Side-chain recognition between a minibinder and a DinB family protein

A tryptophan on a strand, just beyond a short glycine–aspartate loop, marked the site on the target, a DinB family protein. Other aromatic residues stood nearby, and another part of the site offered methionine, histidine, lysine and glutamine. The binder was a 63-residue minibinder. All structures and binding outcomes described here came from a model that predicts structures, and none was measured.

Target sequence: MDVLKSIIAEFDSETESTRKLLNAIPDGADFSWKPHDKSMTLGKLANHVADCTGDWAVHALTTDRLDWTPDMAPADYKNKADLLAQFEAKLATAKSALSAMTPEKWDSNWKFVAGDQTWIDDTKYNVMRTWVLNHMIHHRAQLGVYLRLLGTKIPGMYGPSADEMPAEQPAEVA

Starting binder sequence: PRRPWKDLTPEEREARRKEDIRIIYGFIYLFPGIQLDKDEAVERVNKGAAAKKVIEEQIELNR

Co-folded model of the target and the binder:
């Protein structure tokens, strides 16, 4: 099995699933809404999901390290339209960076450093596996729960959602 | 281990504050699901608290 072809195919299919879920966000959704005082807001969660295949992927694929500074604020788009536009733009950049990868680059390390703390130090393959794909899928599942709580129909990810199943038979008609 | 805050020159304290500010903001960027009061954390770091300690204490208080 060619694991490099496999992770690229997974990136493509998982980002399509993520696109479907982000599109399910209601156009007028309140990005400041949250289900609990200790939870992320809808906006913070949606931006984080979208940025997994954006800035995180691009940094991991195109640099040897990210030395974080305070002027590097997380993405914080305030509405669905801006979020989706930036998701698509950054995803296109990430796909271009993926096409330039070599086996040697996949095996090379990437570091995320903030001051004297090294928070991530792993091969680019493992960074893409963990911090881009697994991390996106984890938070994407949380986003699905948020949208359900807001009363929104959601797409299935690895099988149909309840909204995609045929309705149960109505009460019998004569 | 880090030198104690009390043993630092004013210049060393300023460098330490800048370093620890980077740590606070990097943590917020990396772990957006953890609610950290950024303004309180920065204020404590500006007074000499270590960023790691501030983060740990805020996580514990929010349990």

At the start, the binder's first helix lay against that tryptophan, W119, the target's G115–D116 loop, and its aromatic residues W56, W68, F112 and W131. The loop after this helix reached target K38, M40 and H48. Every substitution was made in the binder, and each mutant was compared with the parent sequence, meaning the best design up to that point.

1. F27W+Y29I+L30F ranked far worse than the parent sequence and was dropped. All three positions lay in the first helix, where F27 had rested on target W119, and Y29 and L30 on a patch including target W56 and F112. The mutant could not be placed reliably. Reshaping these neighbors together may have spoiled their fit against the rings.

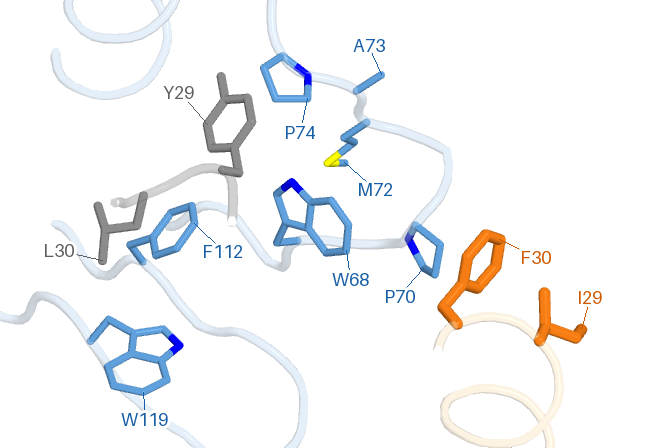
Y29I and L30F are laid onto the parent pose, with old side chains in gray, new ones in orange, and target residues including W68, P74, F112 and W119 in blue. In every panel, a dashed line is a polar contact in that particular model; the text follows the consensus of the predictions, so the two can differ.

2. L30Y+Q35E was predicted to destabilize the complex greatly. Binder L30 had sat among target W56, F112, W119, I120 and W131, while Q35 in the binder's loop had hydrogen-bonded to the backbone of target D37 and K38. No dependable pose emerged. Tyrosine may have crowded the leucine's place, and glutamate cannot donate hydrogen bonds as glutamine does, but neither effect was isolated.

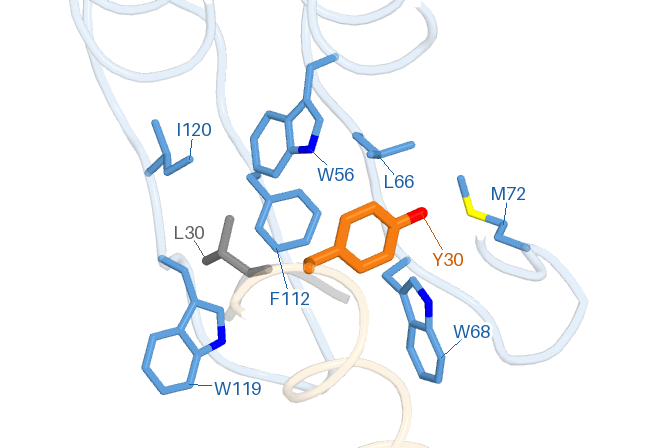
L30Y is shown with target W56, F112, W119 and I120.

3. With R2W+I23Y, computed binding went down. Binder R2, in the N-terminal loop, had formed a salt bridge with target D116, and I23 in the first helix had leaned on target Q117. Tryptophan could not preserve the charge pair, which was one possible cost, although the mutant's position was too uncertain to reveal new contacts.

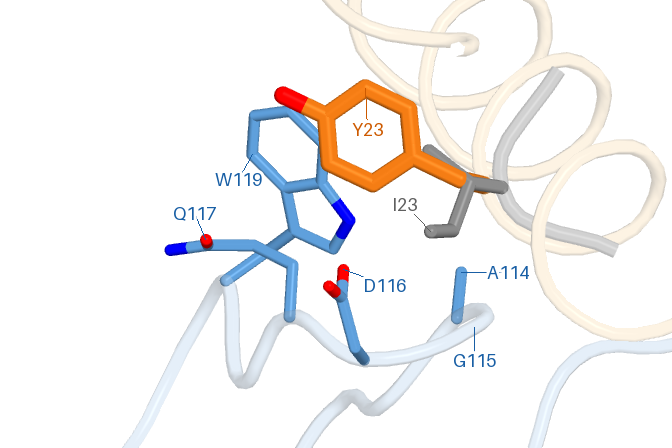
I23Y is shown beside target D116, Q117 and W119.

4. I23Q+L30F was predicted to be very harmful. It put an amide where binder I23 had met target Q117, and a rigid ring where binder L30 had met the target's aromatic patch. The model found no convincing arrangement. Suspicion fell on position 30, where an aromatic replacement had again accompanied a large loss.

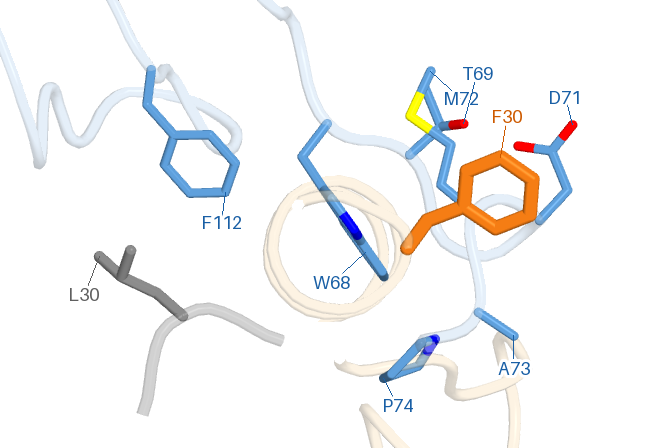
L30F is overlaid on the parent pose, with target W68, M72, P74 and F112 drawn.

5. P32F+Q35E+E57L ranked far worse. Binder P32 had fitted against target M40 and H48, and binder Q35 had bonded to the target backbone, whereas E57 in the third helix had made no lasting contact. The mutant lacked a reliable pose. Losing proline's constraint may have altered the loop, though the other substitutions could also have contributed.

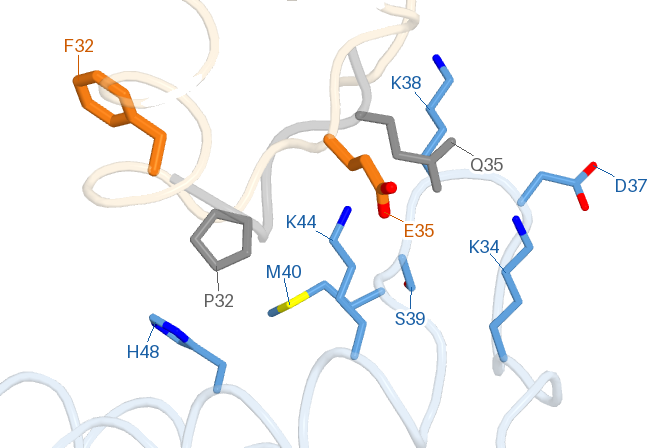
P32F and Q35E are laid onto the parent pose near target D37, K38, M40 and H48.

6. L30K alone sent computed binding sharply down. The leucine had been surrounded by hydrophobic target side chains, including W56, F112 and W131, and with lysine the binder had no well-defined placement. The likely reason was the cost of taking a charged amine out of water and into a nonpolar patch.

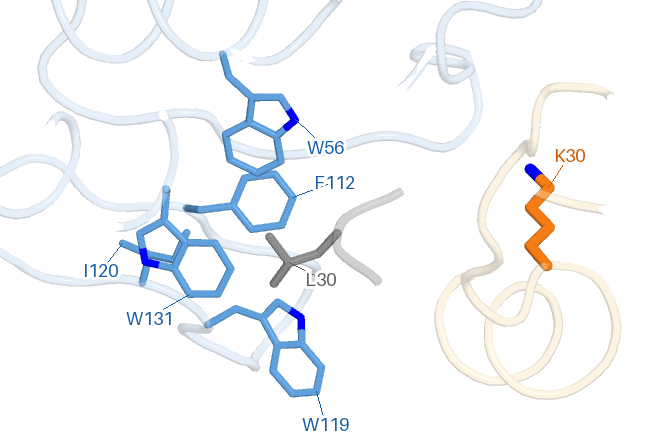
L30K is superimposed on the parent pose among target W56, F112, W119, I120 and W131.

7. I21V+R22F+Y25I was predicted to destabilize the complex severely, so the starting design remained the parent sequence. Along the first helix, I21 had grazed target P70, R22 had lain against target G115, and Y25 had covered target W68 and P70. New contacts could not be assigned. Losing the tyrosine ring, a good partner for proline, was one plausible cause.

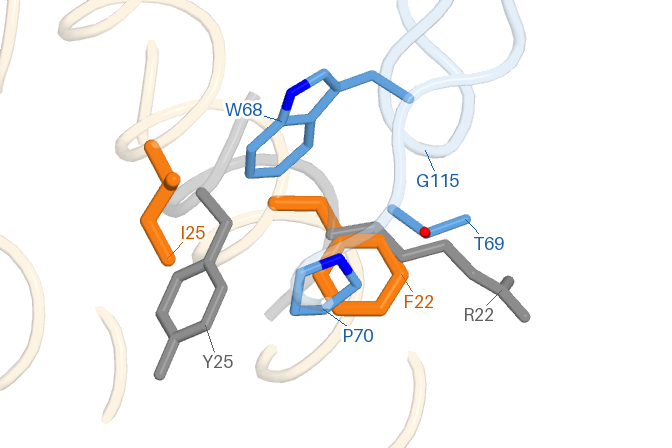
R22F and Y25I are shown with target W68, T69, P70 and G115.

8. E19N+I23Q+Q35T ranked better and became the parent sequence. In the first helix, E19 had hydrogen-bonded to the backbone of target D116 while holding a negative charge near that aspartate. Binder N19 kept the bond without the charge, and binder Q23 added a hydrogen bond to D116 while staying against target Q117. These changes apparently outweighed the losses: binder T35 gave up the backbone bonds to target D37 and K38, and binder Y25 parted from target W68. No single substitution could be credited.

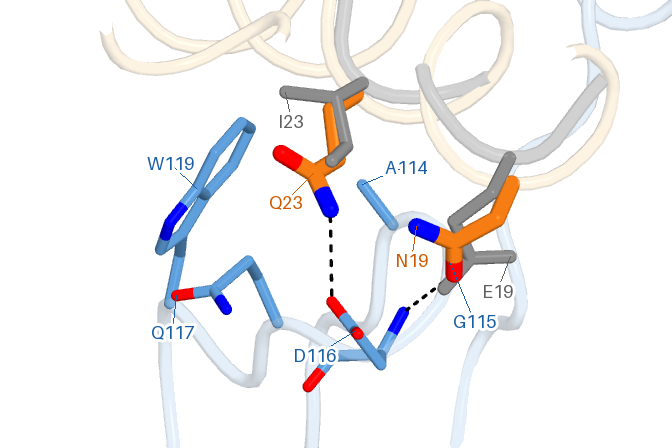
E19N and I23Q are shown beside target G115, D116 and Q117.

9. R22L+Y29W was predicted to be harmful and was not kept. Binder L22 retained target G115 and exchanged target T69 for W68 and P70. Binder W29 spread onto target L66 and M72 but lacked the hydrogen bonds that the parent's tyrosine made to target D51 and W56. Elsewhere, binder Y25 shifted from target P70 to W68, and binder F31 and I55 reached target W131 and W119, respectively. The broader packing may not have repaid the lost polar bonds.

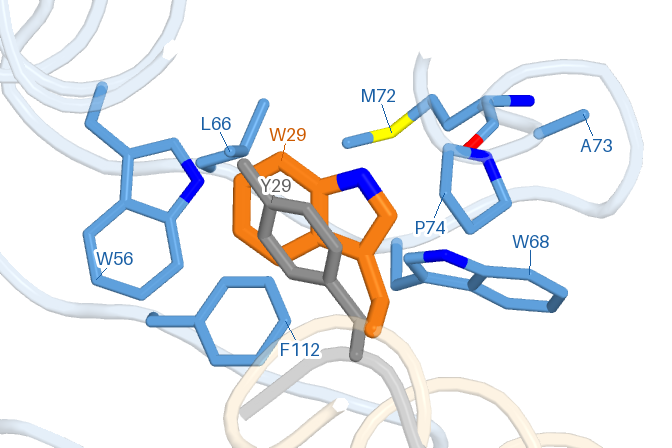
Y29W is shown among target W56, L66, W68, M72, P74 and F112.

10. G33E was predicted to stabilize the complex and was carried forward. The glycine, in the loop after the first helix, had made no persistent contact. Glutamate lay against target M40 and H139 and hydrogen-bonded to target Q142. The gain belonged to this substitution alone, probably because its methylene groups supplied packing while its carboxylate found an amide donor.

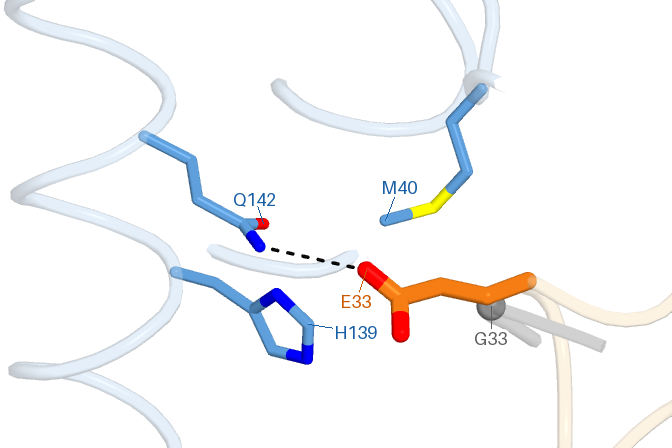
G33E is shown with target M40, H139 and Q142.

11. N19D+R22G ranked far worse. Binder D19 stayed against target G115 and D116, but lost the backbone hydrogen bond and brought a negative charge back beside D116. Binder G22 only skimmed the surface where arginine had rested on target T69 and G115. Repulsion, lost packing and glycine's poor helix propensity could all have played a part.

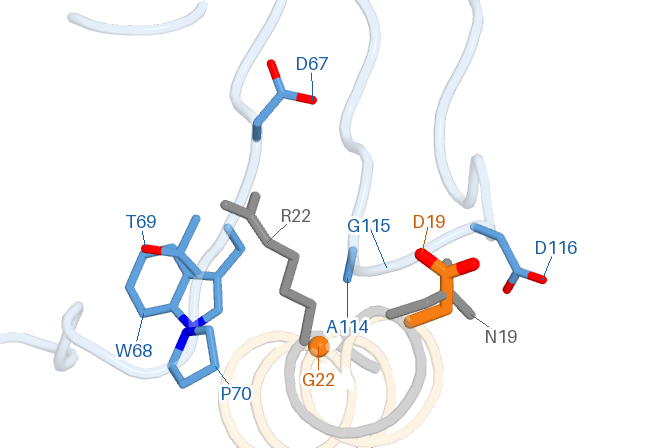
N19D and R22G are shown near target T69, P70, G115 and D116.

12. For R2N+R22W+F27Y, computed binding went down steeply. In the parent sequence, binder R2 only brushed target D116, whereas binder R22 met target T69 and G115 and binder F27 met target W119. Added bulk at the two helix positions seemed the likelier problem, but no trustworthy pose was available to support that inference.

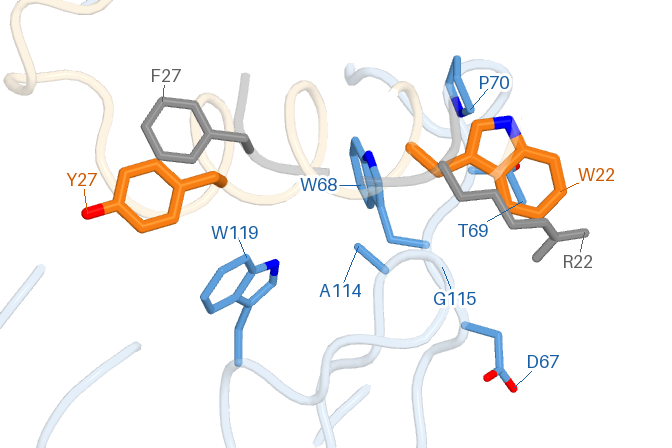
R22W and F27Y are shown with target W68, T69, G115 and W119.

13. T35Q was predicted to be harmless, ranking about the same, and the parent sequence kept threonine. Binder T35 had no stable target contact. Glutamine hydrogen-bonded to the backbone of target K38 and S39, but binder I21 left target P70, and the backbone of binder P32 lost its bond to target K44. Gains and losses may have cancelled.

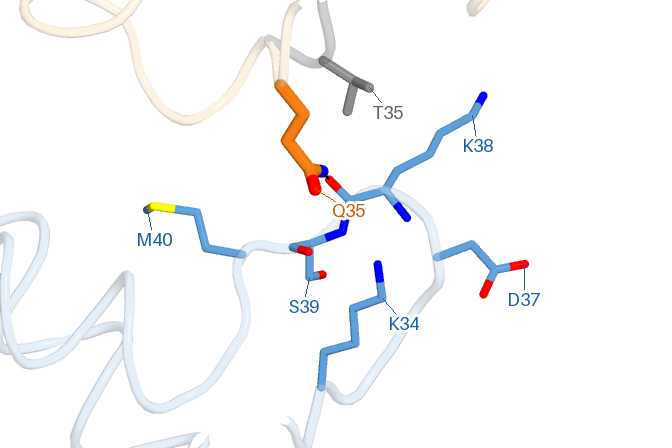
T35Q is shown beside target D37, K38 and S39.

14. Q23Y+P32H was predicted to destabilize the complex greatly. It removed the binder glutamine that bonded to target D116, along with the loop proline that rested on target M40 and H48 and bonded through its backbone to target K44. The mutant's placement was unresolved. Tyrosine at 23 and loss of P32 had each appeared in poorer mutants before, so either could have been responsible.

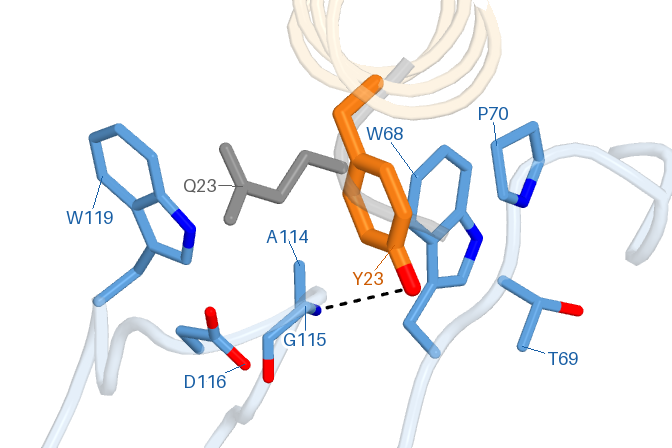
Q23Y is shown with target A114, G115, D116 and W119.

15. G26K ranked far worse. This glycine in the first helix had made only glancing contact with target W68, F112, A114 and W119, yet lysine left no credible pose. The absence of a side chain probably let the helix approach closely, in a space that could not accept a long, charged group.

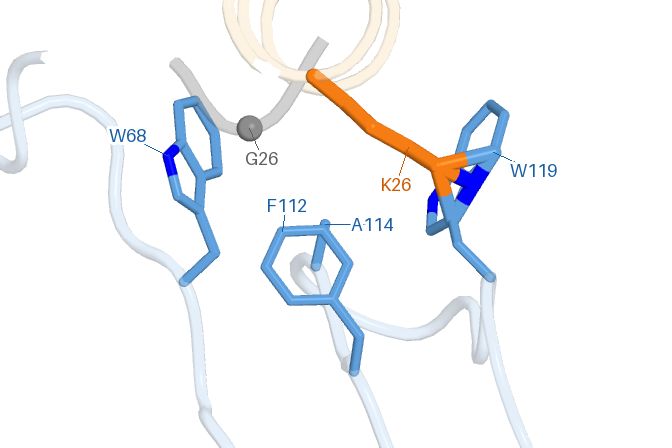
G26K is shown among target W68, F112, A114 and W119.

16. N19H+I21W+N62S lowered computed binding and was set aside. Binder H19 hydrogen-bonded to target D116, though no longer to its backbone. Binder W21 scarcely reached target P70, where isoleucine had packed, and S62 in the third helix lost a faint contact with target K38. Around target D116, binder R2 regained its salt bridge, but binder Q23 lost its hydrogen bond and binder D20 brought a like charge close. The balance appeared unfavorable, with no one cause evident.

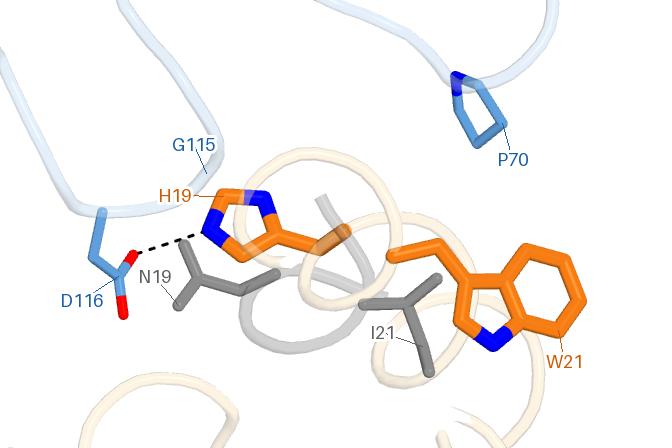
N19H and I21W are shown with target P70, G115 and D116.

17. Q23I+K52F was predicted to be helpful and was retained. Binder I23 gave up glutamine's hydrogen bond to target D116 but packed against target Q117 and W119. From the third helix, F52 settled on the same residues, where lysine had hardly touched Q117. Binder N19 also gained a further hydrogen bond to target D116. The two nonpolar side chains may have covered the tryptophan jointly, although their contributions were not separated.

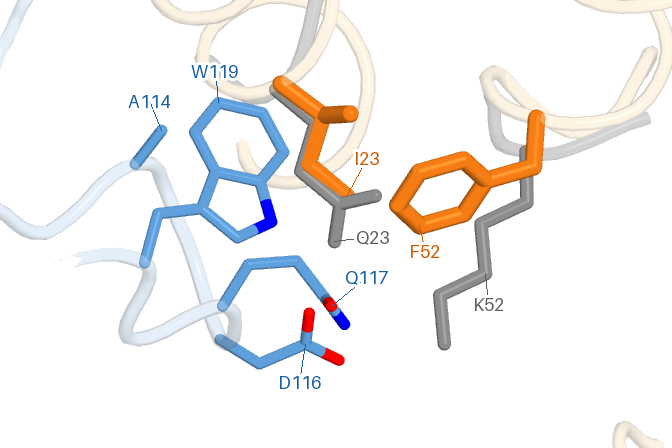
Q23I and K52F are shown beside target D116, Q117 and W119.

That mutant was the best design overall. It ranked far better than the start, its interface was predicted with confidence, and its net substitutions were E19N+G33E+Q35T+K52F, position 23 having returned to isoleucine.

Final binder sequence: PRRPWKDLTPEEREARRKNDIRIIYGFIYLFPEITLDKDEAVERVNKGAAAFKVIEEQIELNR

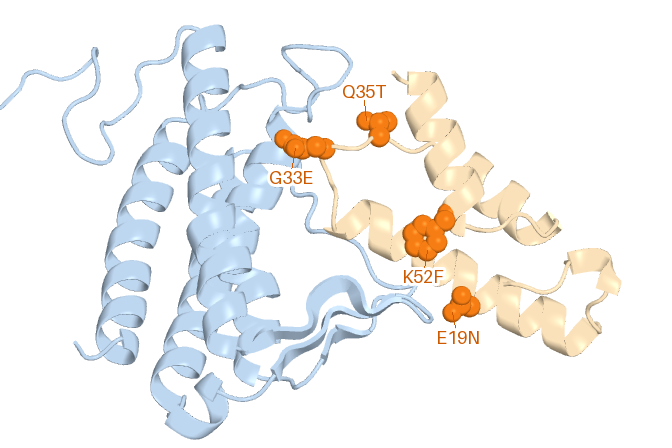
The final complex is shown with the target in pale blue, the binder in pale orange, and the side chains from E19N, G33E, Q35T and K52F as orange spheres.

The predictions favored a binder helix fitted closely to the target's aromatic patch, with leucine at 30 and glycine at 26 as the clearest preferences. Around them, the best design kept tyrosine at 29 to pack and hydrogen-bond with target W56, F27, I23 and F52 over target W119, I21 and Y25 against target P70, and R22 along target T69 and G115. The polar contacts favored a neutral amide at binder position 19 beside target D116, and glutamate at 33 reaching target Q142, next to a retained proline at 32. Binder position 35 accepted either threonine or glutamine.

The predictions most directly disfavored lysine at binder positions 26 and 30. On evidence from combined substitutions only, they also argued against an aromatic ring at 30, an acid at 19, tyrosine at 23, glutamate at 35, and replacement of the binder's R22, F27, Y29 or P32.